The starting design was a 126-residue nanobody set against a YCII-related domain-containing protein from Prochlorococcus. All structures and binding effects described here were inferred by computation, not observed.

Target sequence: MPFFVKTEIIKKEYLINNDLKRKIINEHIDWVKKLKKEGINIKSGFLVDELNRPGDGGLLILEMNNYRNALKIIKNDPMIKNDLVEWKLNEWVDPNKSI

Starting nanobody: EVQLVESGGGLVQPGGSLRLSCAASGRTVSDLTMAWYRQAPGKGRELVAGIFGDGITHYADSVKGRFTISRDNAKNTLYLQMNSLRPEDTAVYYCAAMSAEMAFFSWDDPDDFEYWGQGTLVTVSS

Co-folded model of the target and the binder:
Amino acid sequence: MPFFVKTEIIKKEYLINNDLKRKIINEHIDWVKKLKKEGINIKSGFLVDELNRPGDGGLLILEMNNYRNALKIIKNDPMIKNDLVEWKLNEWVDPNKSI
Amino acid sequence: EVQLVESGGGLVQPGGSLRLSCAASGRTVSDLTMAWYRQAPGKGRELVAGIFGDGITHYADSVKGRFTISRDNAKNTLYLQMNSLRPEDTAVYYCAAMSAEMAFFSWDDPDDFEYWGQGTLVTVSS
Repeated sequence: MPFFVKTEIIKKEYLINNDLKRKIINEHIDWVKKLKKEGINIKSGFLVDELNRPGDGGLLILEMNNYRNALKIIKNDPMIKNDLVEWKLNEWVDPNKSI
Repeated sequence: EVQLVESGGGLVQPGGSLRLSCAASGRTVSDLTMAWYRQAPGKGRELVAGIFGDGITHYADSVKGRFTISRDNAKNTLYLQMNSLRPEDTAVYYCAAMSAEMAFFSWDDPDDFEYWGQGTLVTVSS
């Protein structure tokens, strides 16, 4: 089954609003937990640089049968629903066709 | 609800060592992003060291190579080993924690940390 990757970076105007950041990230965590309980193979995290500093955005990995169904799931991400991030959804293609 | 209690502060000579402890309750330290902050008199709080994920650590440039952050999951305790202490390290040291996912936004912003200890004083006196 294909893997899809959602990449994101927080919009600049929201970096200083700690109450909004905390609220939405907690909703995002609950949303990921719900999907895992429903049996969806999903992981969500963030990227750090070589000095372990955040700021290079988030990464979400999703196993789904096609792009349209992955997009339906991703559009319910609280980070996206609240327009907190610039984001992109791509299929990760393994050219070696491993299982 | 997470509660944090620091210990291990005291008076030490330059070049000496101290080990700070932060006992956590209410949640497992492995499920938290945790950090040590310090505040010198008349200054803002500054990050000393942080630990998150599967043990990913980061340090302020001023303490890199001298301080080591660690945690003991069995004792649910965060540690800061401080070696080669300098007078400039004199401060109240605070243990702080937040949900692991909050590290996405910042590891330098104390306002993102939800839980704080009361602090332990470290005095490095020549």

Residues are numbered sequentially along each chain, without an antibody numbering scheme. The nanobody made most of its contacts through its third complementarity-determining loop, CDR3. Binder residues Glu101 to Phe105 lay across a largely hydrophobic target surface that included helical Ile25 and Ile29 and the strand residues Ile10 and Phe46. Farther along, the binder's acidic Asp111, Asp112 and Glu114 met the target's basic pair, Lys21 and Arg22. CDR2 rested on target Phe46, Val48 and Asn52. Each trial mutated the best design so far, the incumbent, and was compared with it.

Trial 1 made Phe104→His, replacing a binder ring that sat against target Ile10, Phe46, Gly57 and Gly58. Predicted affinity was lower, and the starting design was retained. The variant had no reliable placement on the target. In this background, a polar imidazole may have been a poor substitute for the hydrophobic phenyl ring.

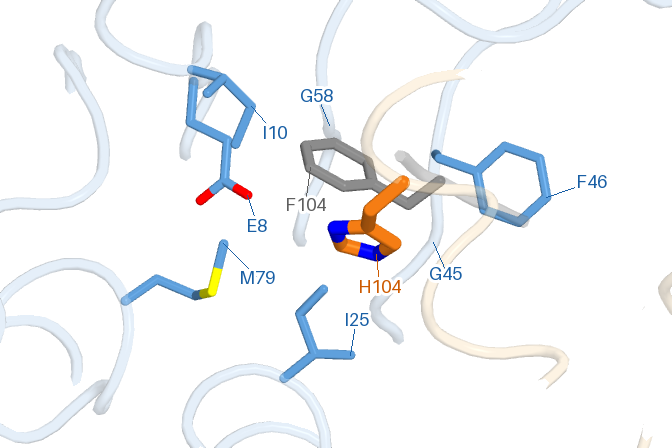
Phe104→His near target Glu8, Ile10, Ile25 and Phe46, with the old side chain gray, the new one orange and target residues blue. Here and below, any dashes link polar atoms that lie close in one sampled model; some don't hold up in repeat predictions, and the text doesn't count them.

Trial 2 combined Glu101→Trp + Phe104→His, so also replacing a glutamate that leaned on target Ile25 and Ile29. The pair was predicted to diminish binding and was dropped. No dependable bound arrangement emerged, and the tryptophan evidently did not compensate for the histidine.

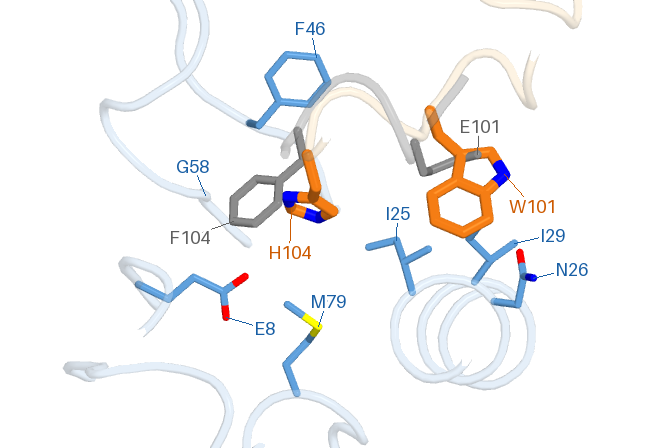
Glu101→Trp + Phe104→His, overlaid on the incumbent's pose beside target Ile25, Ile29 and Phe46.

Trial 3 tested Glu101→Trp alone, beside the same target isoleucines. Predicted affinity again fell below that of the starting design, and the binding geometry was uncertain. Although the neighbours were hydrophobic, a rigid indole may have been too bulky for this place on the helix.

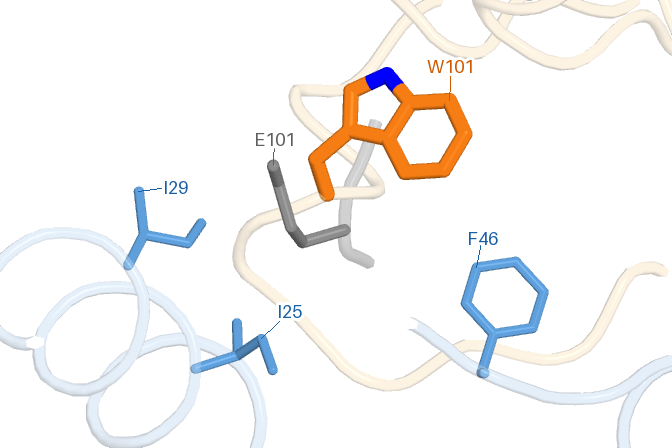
Glu101→Trp, overlaid on the incumbent's pose with target Ile25, Ile29 and Phe46.

Trial 4 introduced Ile56→Pro + Ala103→Gly + Phe104→His. The isoleucine had touched target Asn52, the alanine Phe46, and the phenylalanine the patch around Ile10. Predicted affinity was much higher, and the triple mutant became the incumbent.

Binder His104 now hydrogen-bonded to target Glu8, lay against Ile10, Ile25 and Gly57, and made a backbone hydrogen bond to Lys21. Pro56 and Gly103 only grazed the target. Binder Phe105 left target Ile10 and Lys21 for Phe46, while binder Phe52 and His58 gained contact with Asn52 and Arg53, respectively. Since the histidine had been unfavorable alone, its context mattered. The flexible glycine may have let the loop resettle and give it a polar partner, but the contributions of glycine and proline were not separated.

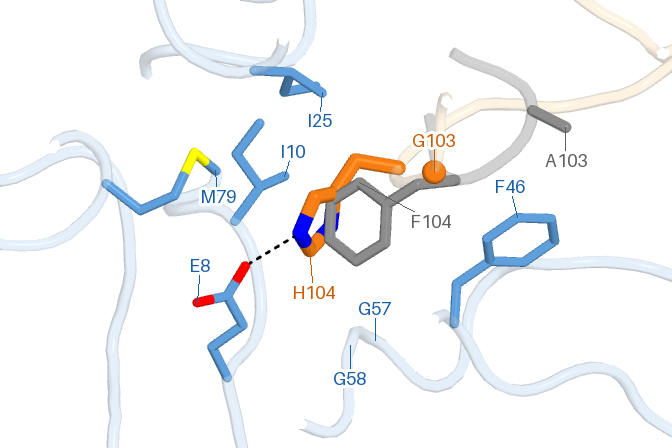
Ala103→Gly + Phe104→His among target Glu8, Ile10, Ile25 and Phe46.

Trial 5 made Asp54→Asn at a CDR2 position with no persistent target contact. The mutation was predicted to boost binding and was carried forward. Asn54 made no steady contact either, although binder Asp109 and Asp112 gained hydrogen bonds to target Asn18. Removing a charge may have acted indirectly; local contacts did not explain the gain.

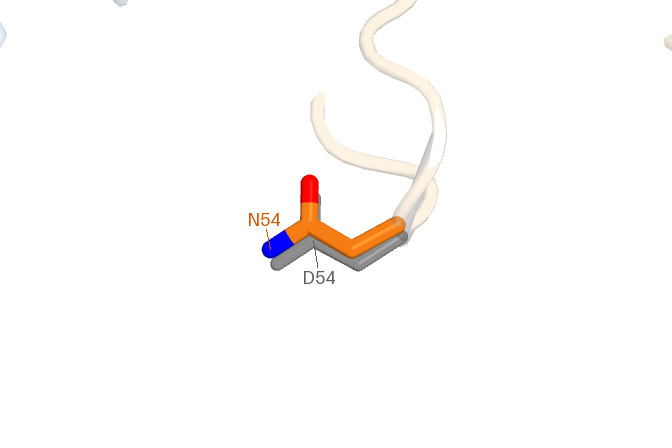
Asp54→Asn, with no target residue near enough to be drawn.

In trial 6, His58→Tyr replaced a residue that hydrogen-bonded to the backbone of target Leu51 and rested on Arg53. Predicted affinity was essentially unchanged, so the incumbent stayed. Tyrosine kept the Arg53 contact without the hydrogen bond, suggesting that this bond was dispensable when a suitable ring remained.

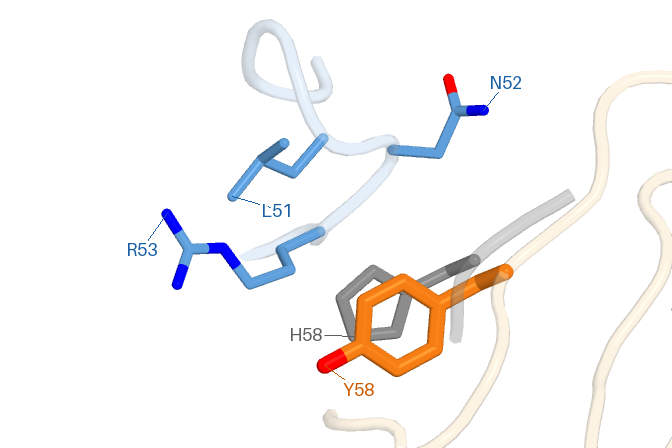
His58→Tyr beside target Leu51, Asn52 and Arg53.

Trial 7 brought together Met102→Phe + Phe105→Ser + Glu114→Tyr. The methionine had lain against target Arg22 and Ile25, the phenylalanine against Phe46 and Pro54, and the glutamate had formed a salt bridge with Arg22. The set was predicted to diminish binding greatly, and the variant could not be placed with confidence. Losing the aromatic packing or the charge pair could each have contributed.

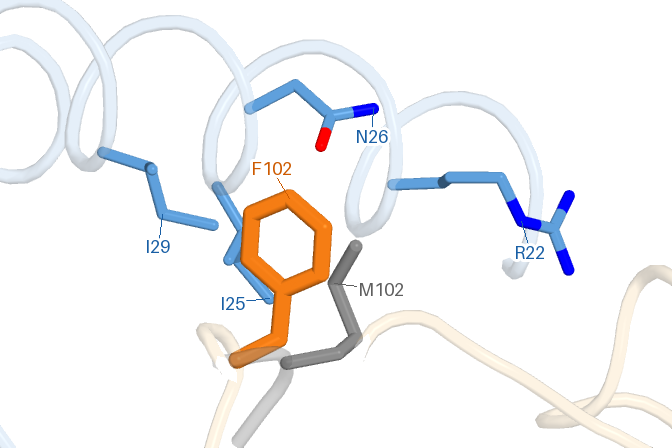
Met102→Phe, superimposed on the incumbent's pose near target Arg22, Ile25, Asn26 and Ile29.

Trial 8 made Pro56→Ile + Gly103→Pro + His104→Phe, changing the two lightly touching residues and the histidine bonded to target Glu8. Predicted affinity was far lower, with no trustworthy model of the complex. Phenylalanine could not supply that hydrogen bond, and proline may have forbidden a loop shape that glycine allowed.

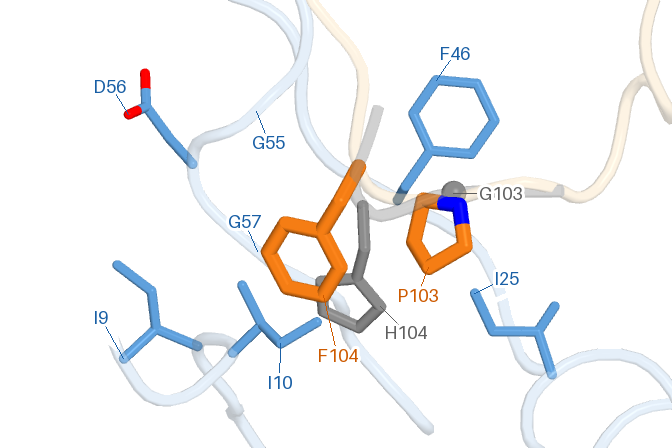
Gly103→Pro + His104→Phe with target Ile10, Ile25, Phe46 and Gly57.

Trial 9 tested Phe52→Tyr + Phe105→Val + Glu114→Lys. Both phenylalanines had touched target Phe46, the first also reaching Val48 and Asn52, while the glutamate paired with Arg22. A large loss of binding was predicted, and no clear docking emerged. Plausibly, valine covered less surface than the ring, and lysine was repelled by the arginine.

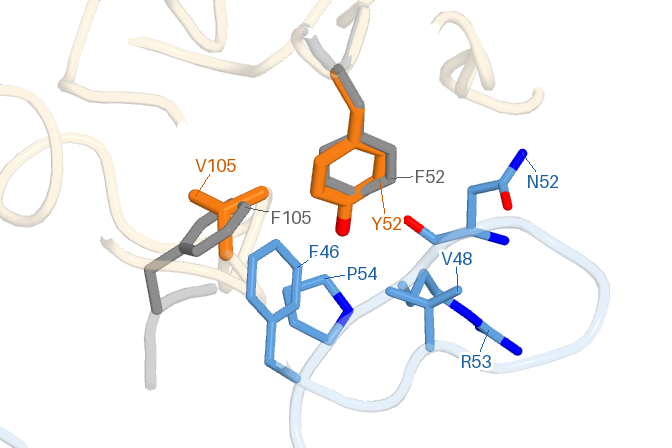
Phe52→Tyr + Phe105→Val, laid onto the incumbent's pose by target Phe46, Val48, Asn52 and Pro54.

Trial 10 paired Thr57→Ser + Phe105→Ile. The threonine had made a backbone hydrogen bond to target Asn52, and the phenylalanine had covered Phe46 and Pro54. Predicted affinity dropped steeply, and the bound position was unresolved. Serine could in principle keep a backbone bond, which cast suspicion on the loss of the flat ring, though neither mutation was tested alone.

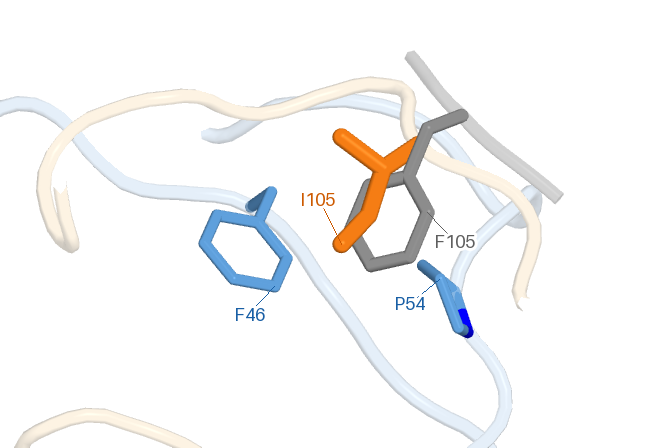
Phe105→Ile next to target Phe46 and Pro54.

In trial 11, His58→Asp + Glu101→Asn altered the histidine at target Leu51 and Arg53 and a glutamate that by now touched target Ile29 and formed a salt bridge with Lys33. The pair was predicted to diminish binding sharply. With no reliable structure, the lost ring and lost charge pair remained only candidate explanations.

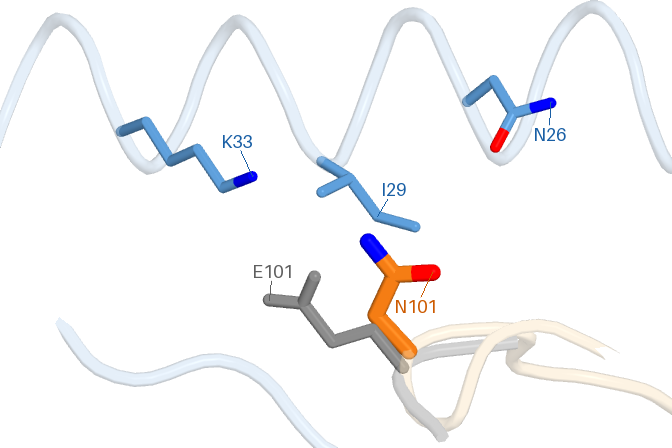
Glu101→Asn, overlaid on the incumbent's pose near target Asn26, Ile29 and Lys33.

Trial 12 made Phe105→Gln + Trp107→Leu. Both aromatics had rested on target Pro54, and the tryptophan also touched Arg53 and hydrogen-bonded to the Asn52 backbone. Predicted affinity was much lower, and the variant found no convincing seat. The replacements probably offered too little flat surface to this target loop, and leucine had no side-chain hydrogen-bond donor.

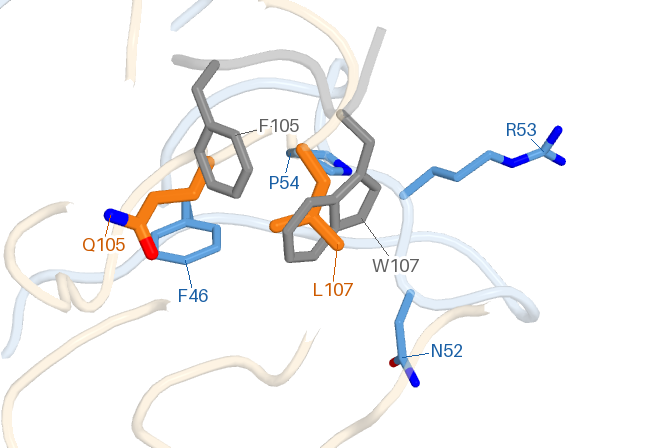
Phe105→Gln + Trp107→Leu, superimposed on the incumbent's pose with target Phe46, Asn52, Arg53 and Pro54.

Trial 13 introduced Glu101→Asp + Glu114→Leu at the glutamates paired with target Lys33 and Arg22, respectively. Predicted affinity was lower. Asp101 still touched target Ile29 and Leu114 still touched Arg22, but the salt bridges disappeared, as did the hydrogen bonds from binder Asp109 and Asp112 to Asn18. Aspartate kept the charge yet seemed too short to reach the lysine.

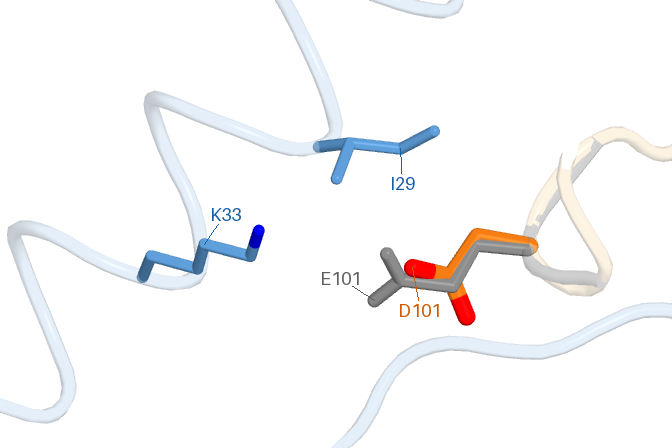
Glu101→Asp beside target Ile29 and Lys33.

Trial 14 applied Phe52→Leu + Gly103→His to the incumbent, still that of trial 5. The phenylalanine had contacted target Phe46, Val48 and Asn52, whereas the glycine merely brushed Ile25 and Phe46. The pair was predicted to boost binding and was adopted.

Binder His103 hydrogen-bonded to target Glu8 and nestled among Ile25, His28, Phe46 and Met79. Leu52 kept only the Phe46 contact, Pro56 settled against target Asn52, and His104 lost its backbone bond to Lys21. The new histidine plausibly filled spare room while satisfying a polar group, although its effect was not isolated from the leucine's.

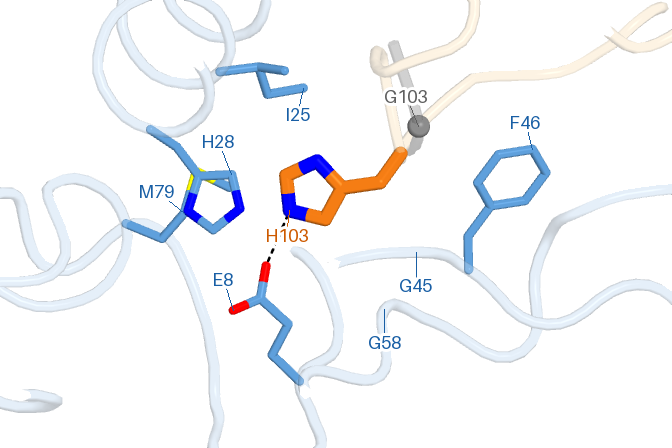
Gly103→His among target Glu8, Ile25, His28, Phe46 and Met79.

Trial 15 made Phe113→Tyr at a residue that only skimmed target Arg22. Predicted affinity was lower than the new incumbent's. Tyrosine touched just as lightly, but binder His103 lost contact with target His28 and Met79, and Asp112 lost its backbone bond to Arg22. The added hydroxyl may have shifted the loop from within.

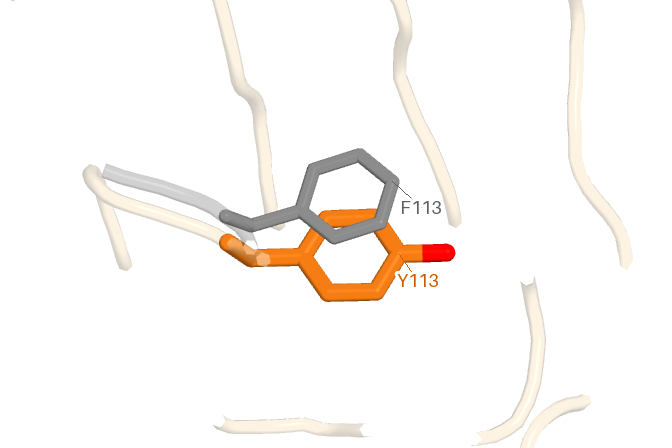
Phe113→Tyr, with no target residue within drawing distance.

Trial 16 tested His58→Trp + Phe105→Trp, the first at target Leu51 and Arg53, the second at Phe46 and Pro54. Together they were predicted to diminish binding greatly. The indoles kept those neighbours, but the hydrogen bond to Leu51 vanished and binder His103 parted from target Met79. Tyrosine had shed the same bond without evident cost, so excess bulk at one or both sites was the likelier cause.

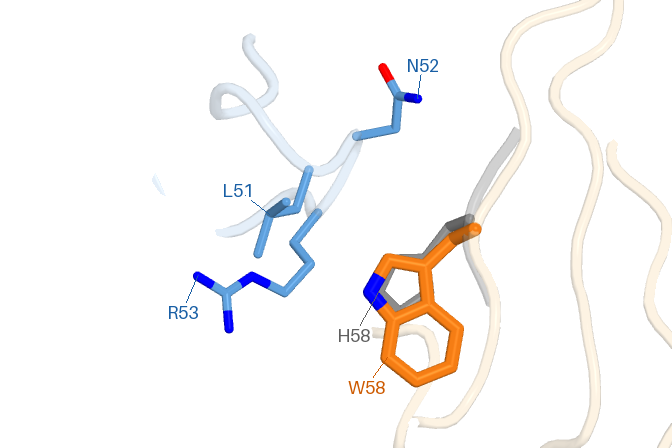
His58→Trp against target Leu51, Asn52 and Arg53.

Trial 17 made Asp111→Gln + Asp112→His. Both aspartates had contacted target Asn18 and made backbone hydrogen bonds to Arg22, and Asp112 also formed a salt bridge with Lys21. Predicted affinity was far lower. Both new residues hydrogen-bonded to Asn18, but His112 held neither Lys21 nor Arg22. Neutral hydrogen bonding apparently could not replace negative charge beside this basic helix.

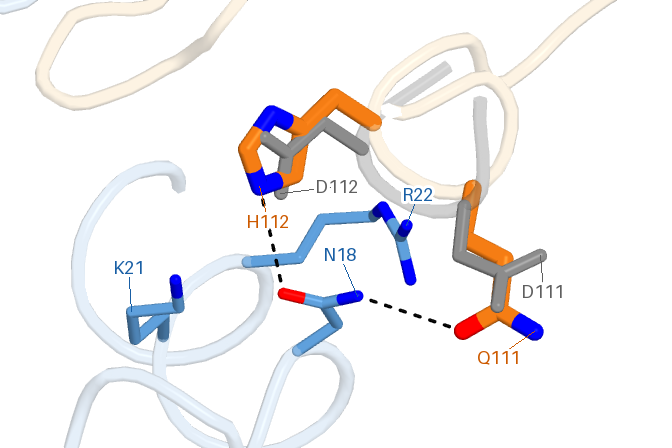
Asp111→Gln + Asp112→His facing target Asn18, Lys21 and Arg22.

Trial 18 combined Glu101→Val + Asp109→Pro + Asp112→Asn, replacing acids that engaged target Lys33, Asn18 and Lys21, respectively. Predicted binding weakened severely, and no bound geometry could be trusted. The loss of complementary charge was a likely cause, perhaps compounded by proline's restriction of the backbone.

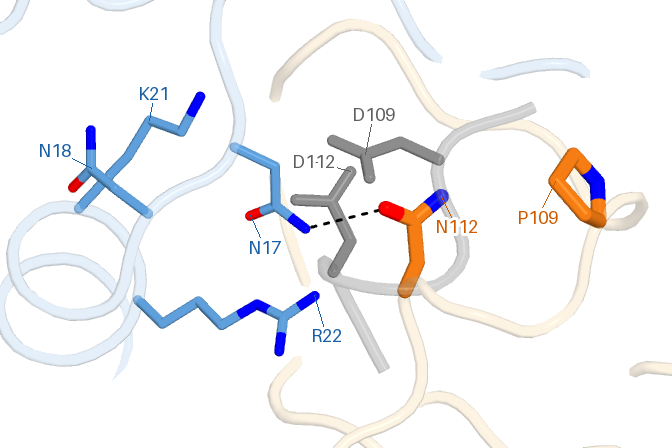
Asp109→Pro + Asp112→Asn near target Asn17, Asn18, Lys21 and Arg22.

In trial 19, Asp109→Leu + Phe113→Met replaced the aspartate bonded to target Asn18 and the ring that skimmed Arg22. Predicted affinity was lower, and the incumbent stood. Leu109 only grazed target Leu15, Met113 gained a backbone hydrogen bond to Arg22, and binder His103 lost contact with Met79. The losses at Asn18 and Met79 may have outweighed the gains.

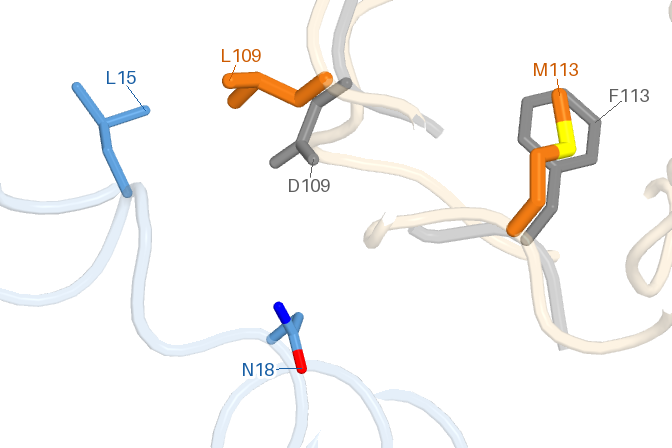
Asp109→Leu + Phe113→Met with target Leu15 and Asn18.

The best design overall was that of trial 14, with much higher predicted affinity than the start and a confidently modelled interface. It carried Phe52→Leu + Asp54→Asn + Ile56→Pro + Ala103→His + Phe104→His.

Final nanobody: EVQLVESGGGLVQPGGSLRLSCAASGRTVSDLTMAWYRQAPGKGRELVAGILGNGPTHYADSVKGRFTISRDNAKNTLYLQMNSLRPEDTAVYYCAAMSAEMHHFSWDDPDDFEYWGQGTLVTVSS

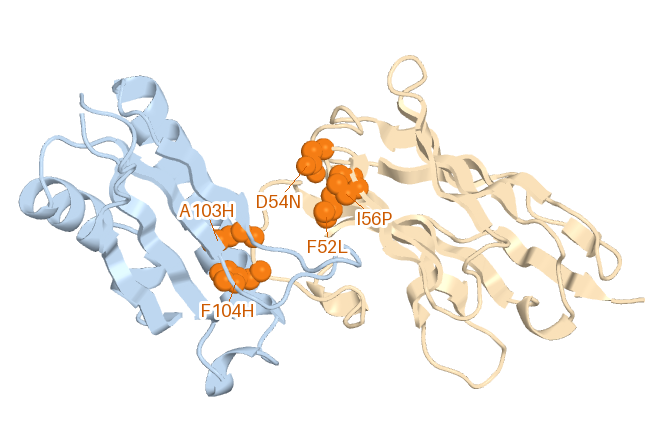
The final complex, with the target pale blue, the binder pale orange and side chains that differ from the start as orange spheres.

For this target, the predictions favored a CDR3 that combined packing with polar recognition. At its centre, binder histidines 103 and 104 lay against hydrophobic residues while hydrogen-bonding to target Glu8, although His104 was favorable only in company with other mutations. Beside them, binder Met102 covered target Arg22 and Ile25, and aromatic Phe105 and Trp107 covered the surface at Phe46 and Pro54. Acidic binder residues suited the target helix: a long glutamate at 101 for Lys33, aspartate at 112 for Lys21, and further acids at 109, 111 and 114 near Asn18 and Arg22. In CDR2, the preferred design had Leu52, neutral Asn54 and Pro56, with a backbone bond from Thr57, and either histidine or tyrosine served at 58.

The predictions argued against stripping those CDR3 acids, adding tryptophan at 101 or at 58 and 105 together, and altering Phe113 despite its slight contact. Every variant that replaced Phe105 had far lower predicted affinity, which made that ring worth preserving, though each also carried other mutations.